Side-chain changes in a minibinder against a bacterial OB domain

The target was a bacterial transport-associated OB type 2 domain-containing protein.

Target sequence: MLCISDFIGEANIINGQLTDHNGQDAKAEICGISLSLPHRGQEPGEIKIAARPQSIRIHSDLNQGIQGTILKSVYLGSHQEYTFQTELGEWFVIDTQMEEIHEENLSVSLDFKNRGVSIIPHS

Starting binder sequence: MREISEEIRRKIIRILERKMREDPNDDDELFVLYVQFRLNPSPKVIEKLIEYFYYRDPRVARMFQELLEEVRQ

Predicted complex (target, then binder):
């Protein structure tokens, strides 16, 4: 299974696998990260998941998700914007808590918050 | 059916991004429709957007109806 991601505008698009339907929710697997998300009528199998840039969490510990390296960091007053290089592709992240991640080549791990992450049904 | 012009796509995207920022709570339905449009800008997704806004913001629904008519001309 290719774990490929990209971002468009205000969404990171990540490929994953959907299993274990239970009521309105199902298990989404994204390269070792497991989430319980509303399935929105999507059948089990390969899926696309969209995550808002604010819904990606940055950990200084390298063992809390998918590893990323800072490609670009921009301070905008109320928030910090990052573009991370990951094994899955580039991820766009907005950090309103503004932990200090100052240096290019700083490695972090990335995972998802419980909000702003959605399964995208096929059209 | 003709491909949606870049101008019309950009208008729709700008409106959607504004509406998403105005929603103070998680409205995953709009976010999903936004992503669907960004991945596959099509008249079908515009129709879903019109349905979404019909009762929530009729002015936006009408704007999208007019844009859909432009696509179909």
């Amino acid at each position: 299974m290719l774990c490929i991601s990209d971002f468009i505008g205000e969404a990171n698009i990540i490929n994953g696998q959907l299993t274990d339907h239970n009521g309105q929710d199902a298990k989404a697997e994204i390269c070792g990260i497991s989430l319980s998300l509303p399935h929105r009528g999507q059948e089990p199998g390969e899926i696309k998941i969209a995550a808002r840039p604010q819904s990606i969490r940055i950990h200084s510990d390298l063992n809390q998700g998918i590893q990323g390296t800072i490609l670009k960091s921009v301070y905008l007053g109320s928030h910090q914007e990052y573009t991370f290089q990951t094994e899955l592709g580039e991820w766009f992240v907005i950090d309103t808590q503004m932990e200090e991640i100052h240096e290019e080549n700083l490695s972090v791990s990335l995972d998802f918050k419980n909000r702003g992450v959605s399964i995208i049904p096929h059209s | 059916m003709r491909e949606i012009s870049e101008e019309i796509r950009r208008k729709i995207i700008r409106i959607l991004e504004r509406k998403m920022r105005e929603d103070p709570n998680d409205d995953d339905e709009l976010f999903v429709l936004y992503v669907q449009f960004r991945l596959n800008p099509s008249p079908k997704v515009i129709e879903k957007l019109i349905e979404y806004f019909y009762y929530r913001d009729p002015r936006v629904a009408r704007m999208f109806q007019e844009l859909l008519e432009e696509v179909r001309q």

All structures and binding outcomes here are computed predictions, with no affinity measurements behind them.

Engineered into the starting design, p.Asp26Arg/p.Asp28Glu preserved predicted binding. Loop residue 26 lost its salt bridge to the target's Arg115 and placed a positive charge near target Arg52, while the longer Glu28 on helix 2 reached target Ser118 for a hydrogen bond. Loss and gain may have cancelled, and the starting design remained the running best.

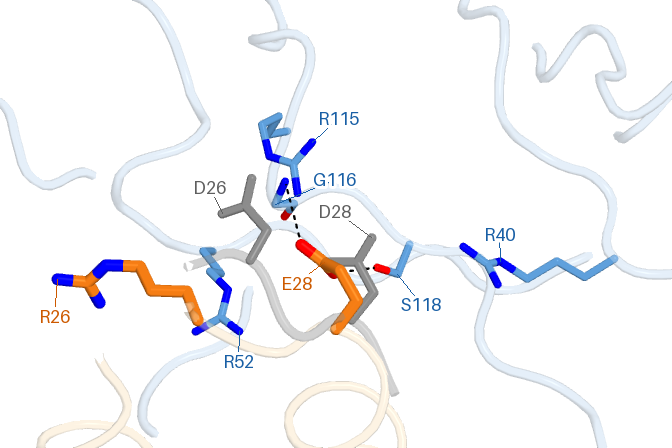
p.Asp26Arg/p.Asp28Glu near target Arg52, Arg115 and Ser118, with old side chains gray, new ones orange and target residues blue. Dashes in these pictures mark polar contacts in a single prediction; the discussion ignores those that don't recur across predictions.

The model suggested that p.Phe31Tyr/p.Val32Pro left affinity far lower than before. Phe31 had rested against the target's Ala11, Ala50, Ala51 and Arg52, and Val32 against its Arg40 and Ile120. The variant could not be placed reliably, perhaps because proline, lacking an amide hydrogen, disturbed helix 2.

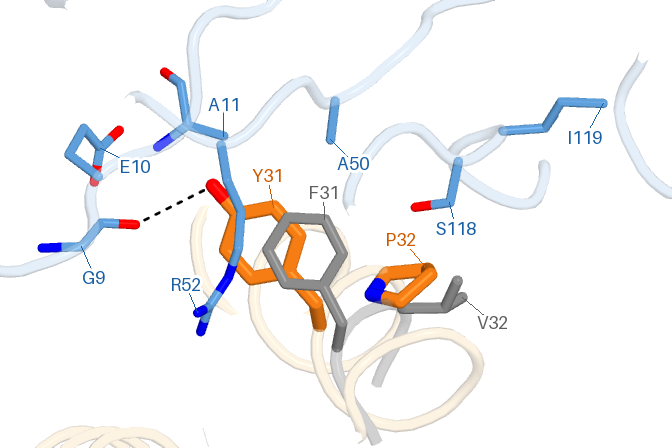
p.Phe31Tyr/p.Val32Pro near target Ala11, Ala50 and Arg52.

Predicted affinity after p.Val32Leu/p.Val35Lys stood far below that of the running best, again with no dependable binding mode. Val35 had sat among the target's Ile13, Ala50 and Ile120. Burying a charge there would be costly, although the bulkier Leu32 may share the blame.

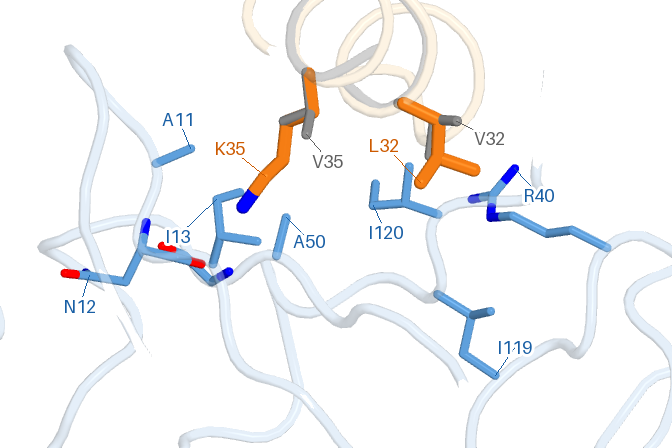
p.Val32Leu/p.Val35Lys laid onto the earlier design's pose, near target Ile13, Arg40, Ala50 and Ile120.

With p.Asp26Tyr/p.Val35Ile, the modelled association seemed to hold. Ile35 kept valine's hydrophobic partners and added target Ala11. Tyr26 gave up the salt bridge to target Arg115 but lay against target Arg52, hydrogen-bonding to it through the backbone. Neither change was kept.

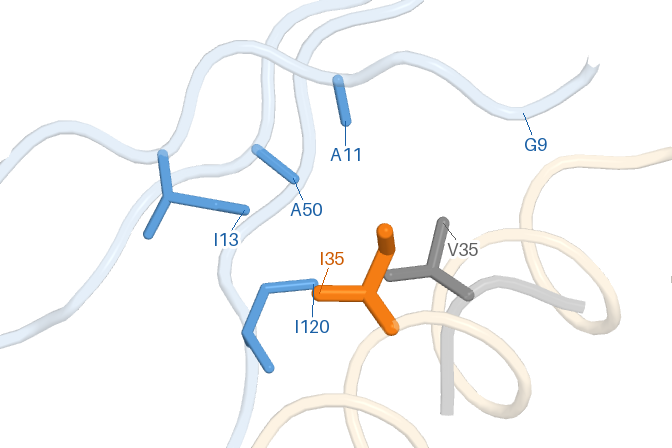
p.Val35Ile among target Ala11, Ile13, Ala50 and Ile120.

Introducing p.Phe31Tyr/p.Leu39Phe loosened predicted binding and left the docking uncertain. Leu39, on helix 2, had only grazed the target's Ile13, Lys48 and Ile120. Both Tyr31 variants had now fared badly, which cast suspicion on its hydroxyl, but neither isolated it.

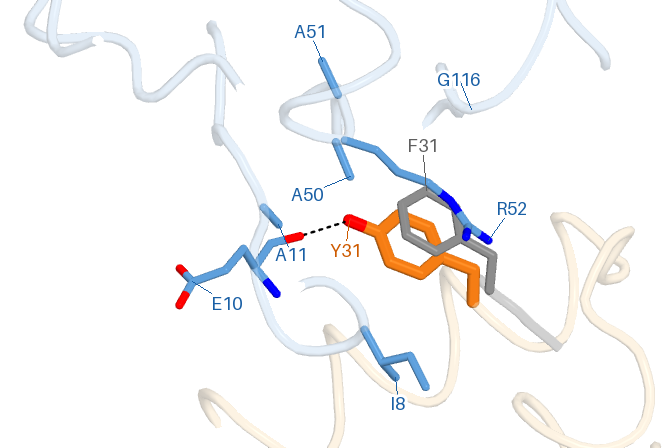
p.Phe31Tyr near target Ala11, Ala50 and Arg52.

The model suggested that p.Phe31Val/p.Arg38Ala left affinity about where it was. Val31 retained only target Arg52, and Ala38 largely withdrew from target Ile8. The binder's Met20 settled against target Glu10 and Arg52, possibly compensating. The running best was unchanged.

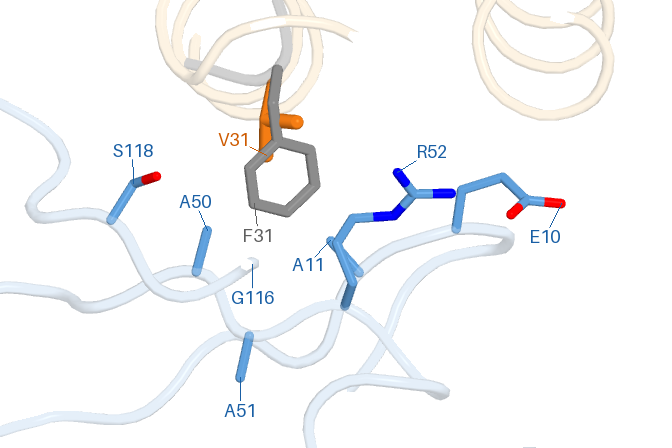
p.Phe31Val near target Ala11, Ala50 and Arg52.

Computed affinity after p.Leu39Asn/p.Lys48Arg fell below that of the running best. Leu39's light touch on the target's isoleucines disappeared, as did that of binder Lys48, on helix 3, on target Ser123. Binder Asp26 also lost target Arg115. Asparagine may suit that hydrophobic edge poorly, but such faint contacts explain little.

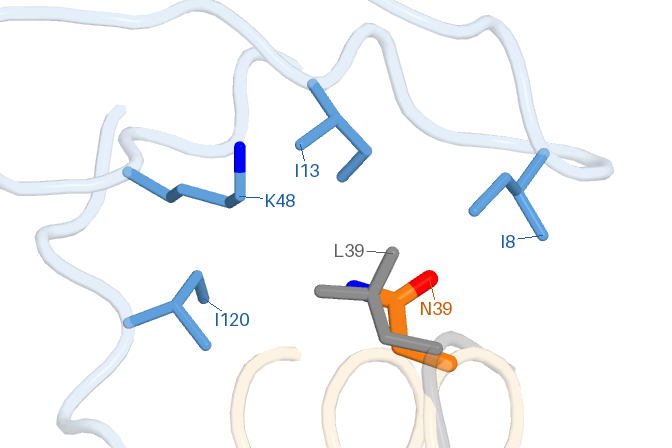
p.Leu39Asn near target Ile8, Ile13, Lys48 and Ile120.

With p.Asp26Ala/p.Phe31Asp, predicted association seemed to hold. Ala26 surrendered the salt bridge to target Arg115, but Asp31 traded aromatic packing for a salt bridge to target Arg52, and binder Met20 again moved in. Charge pairing apparently could stand in for the ring, though the variant was not adopted.

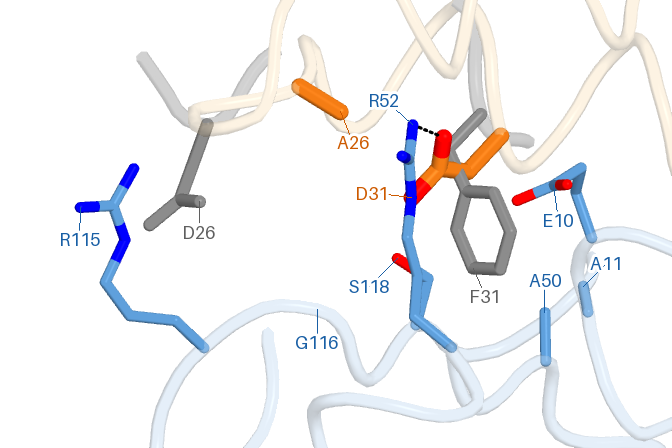
p.Asp26Ala/p.Phe31Asp near target Ala50, Arg52 and Arg115.

Engineered into the running best, p.Asp28Glu/p.Phe31Trp tightened predicted binding. Glu28 again hydrogen-bonded to target Ser118, which aspartate had merely brushed. Trp31 covered the target's Ala11, Ala50 and Arg52 and extended to its Gly116, while binder Gln36 and Leu39 closed onto target Ile120. The credit could not be divided, and both changes entered the new running best.

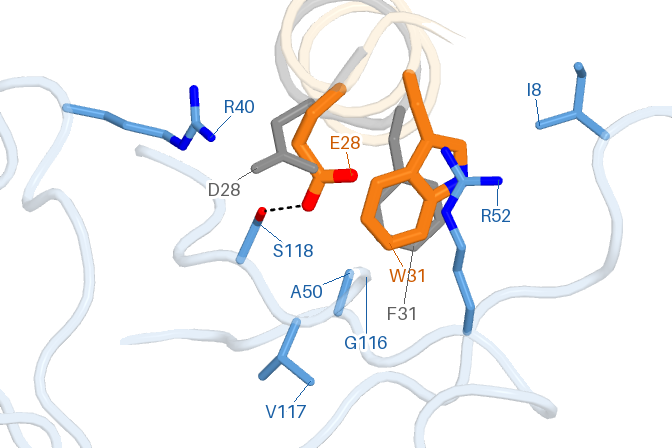
p.Asp28Glu/p.Phe31Trp near target Ala50, Arg52, Gly116 and Ser118.

The model suggested that p.Glu17Arg/p.Asn40Glu left affinity higher than before. Loop residue Asn40 had hydrogen-bonded to the backbone of target His122, whereas the longer Glu40 engaged both backbone and side chain of target Ser123. On helix 1, where Glu17 had no lasting contact, Arg17 just reached target Glu10 with a complementary charge. Either could have helped, and this became the running best.

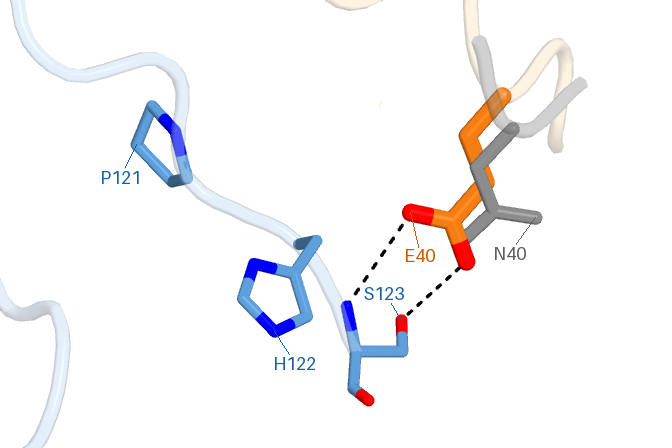
p.Asn40Glu beside target Pro121, His122 and Ser123.

Predicted affinity after p.Gln36Arg/p.Glu40Leu stood far below that of the running best. Arg36, on helix 2, still lay against target Ile120 and Pro121, but its hydrogen bond moved from the backbone of Pro121 to that of Ser123. Leu40's side chain cannot hydrogen-bond, and the Glu40 links to target Ser123 vanished. These polar contacts at the target's tail probably mattered.

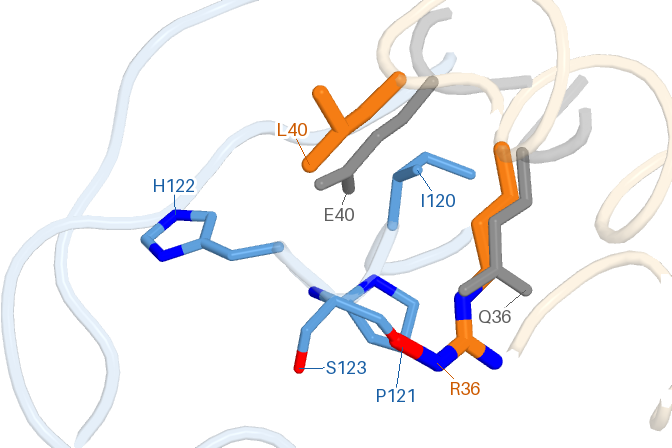
p.Gln36Arg/p.Glu40Leu beside target Ile120, Pro121 and Ser123.

With p.Trp31Gln/p.Arg38Thr, the modelled association seemed to deteriorate. Gln31 hydrogen-bonded to the target's Ala50, Arg52, Gly116 and Ser118, and Thr38 met target Ile8, where arginine had skimmed Phe7. However, binder Glu28 lost target Ser118, and binder Gln36 lost its packing. The new bonds may not have repaid those losses and the cost of shedding water.

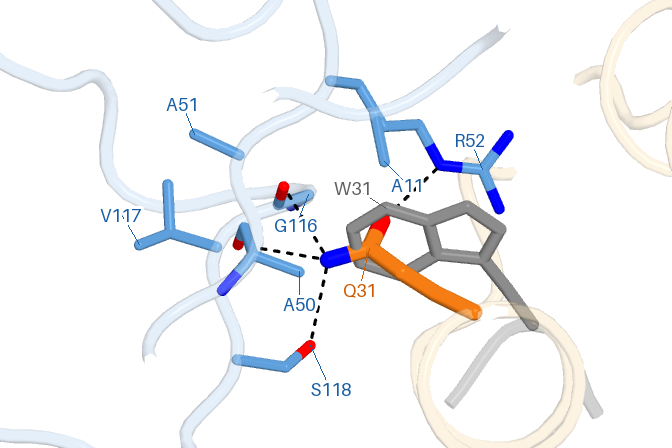
p.Trp31Gln near target Ala50, Arg52, Gly116 and Ser118.

Introducing p.Asn25Pro/p.Trp31Phe greatly loosened predicted binding. Pro25 lost asparagine's slight contact with target Arg115, and Phe31 covered less than tryptophan, missing target Ala51 and Gly116. Binder Asp26 lost a salt bridge to target Arg52, and binder Glu40 its bond to the Ser123 backbone. Proline may have constrained the loop unfavorably.

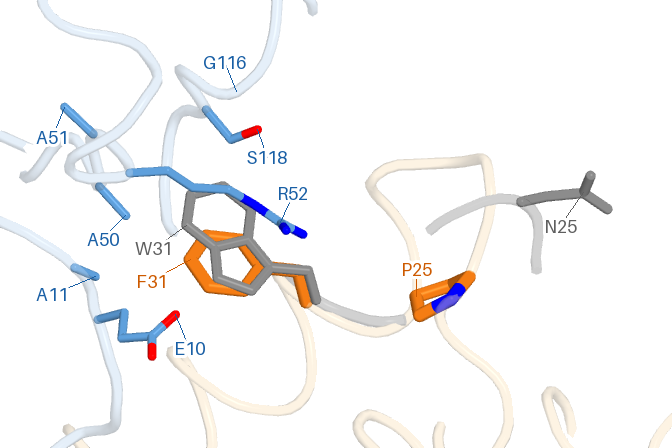
p.Asn25Pro/p.Trp31Phe, with target Ala11, Ala50, Arg52 and Gly116 drawn.

The model suggested that p.Ile4Val/p.Trp31Phe left affinity higher than before, and it became the running best. Phe31 made the same contacts as in the preceding variant, pointing to Pro25 as the liability there. Binder Glu28 now nestled against target Gly116 and Ser118, perhaps using room vacated by tryptophan. Neither Ile4 nor Val4 made steady target contact, so any contribution from that change went unexplained.

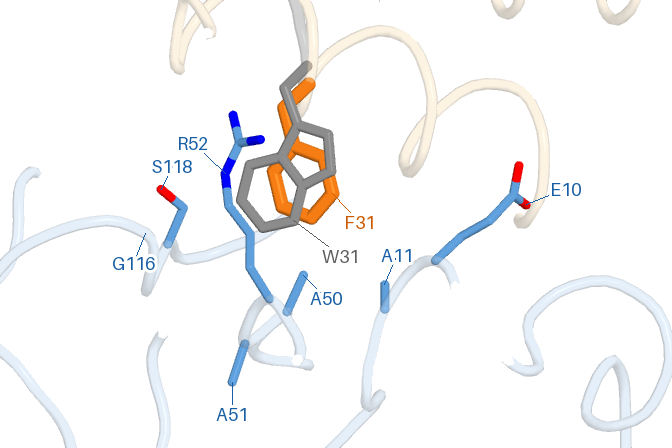
p.Trp31Phe near target Ala11, Ala50, Arg52 and Gly116.

Computed affinity after p.Val32Trp/p.Gln36Lys stood far below that of the running best, and no convincing complex emerged. Tryptophan was probably too large for valine's place between target Arg40 and Ile120, while lysine removed the amide that had bonded to the target's Pro121 backbone.

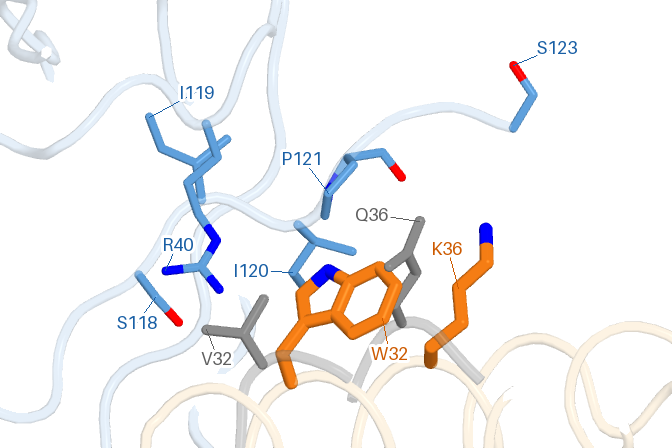
p.Val32Trp/p.Gln36Lys near target Arg40, Ile120 and Pro121.

With p.Glu28Trp/p.Phe31Glu, predicted association seemed to deteriorate sharply. Trp28 spread across target residues 50–52 and 116–118, and Glu31 abandoned the ring's packing to take over the salt bridge with target Arg52. The binder shifted, separating its Arg17 from target Glu10 and its Val32 from target Arg40. Since an acid at 31 had been tolerated earlier, the bulk at 28 was the likelier cause.

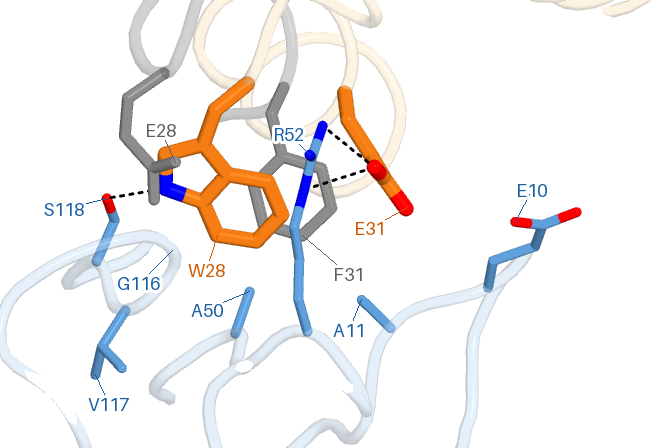
p.Glu28Trp/p.Phe31Glu near target Ala50, Arg52, Gly116 and Ser118.

Engineered into the running best, p.Gln36Met/p.Glu40Arg greatly loosened predicted binding. Met36 still touched target Pro121 but lost the hydrogen bond to it and the contact with Ile120, and Arg40 of the binder scarcely reached target Ser123. Binder Glu28 also swapped target Arg52 for target Arg40. Once more, disrupting the bonds to the tail seemed costly.

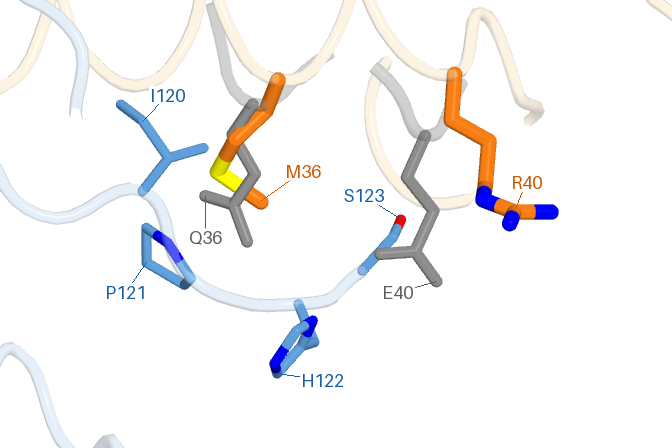
p.Gln36Met/p.Glu40Arg beside target Ile120, Pro121 and Ser123.

The best design overall carried p.Ile4Val/p.Glu17Arg/p.Asp28Glu/p.Asn40Glu, with position 31 back at phenylalanine. It was predicted to bind far better than the start, through a confidently modelled interface.

Final binder sequence: MREVSEEIRRKIIRILRRKMREDPNDDEELFVLYVQFRLEPSPKVIEKLIEYFYYRDPRVARMFQELLEEVRQ

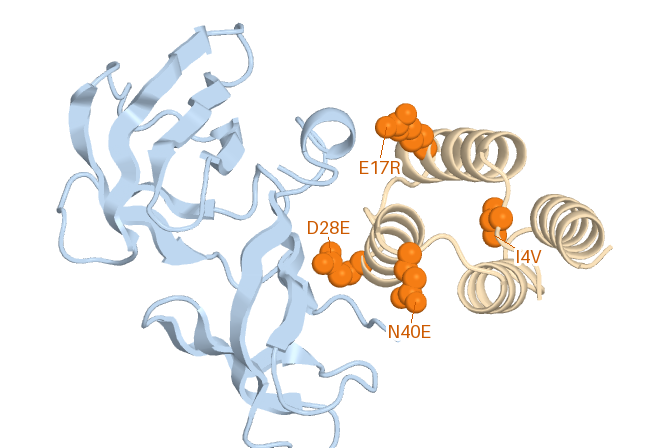
The final complex, with the target pale blue, the binder pale orange and side chains differing from the start as orange spheres.

For this target, the predictions favored a hydrophobic face on helix 2: Phe31 over the target's Ala11, Ala50 and Arg52, and compact Val32 and Val35, with Leu39, around its Ile120. Position 31 tolerated several chemistries, and 35 accepted isoleucine. Around that core, they favored Glu28 for target Arg52 and Ser118, Gln36 for the Pro121 backbone, and Glu40 for Ser123. Binder Arg17, Tyr34 and Arg38 met target Glu10, with Arg38 also pairing with Asp6, though 38 seemed replaceable. The loop at 25 and 26 made backbone hydrogen bonds with the target's arginines, and the side chain at 26 mattered little.

The predictions argued against proline at 25 or 32, extra bulk at 28 or 32, tyrosine at 31, lysine at 35, asparagine or phenylalanine at 39, and giving up the hydrogen bonds of Gln36 and Glu40. Because every variant carried paired changes, each of these preferences remains an inference.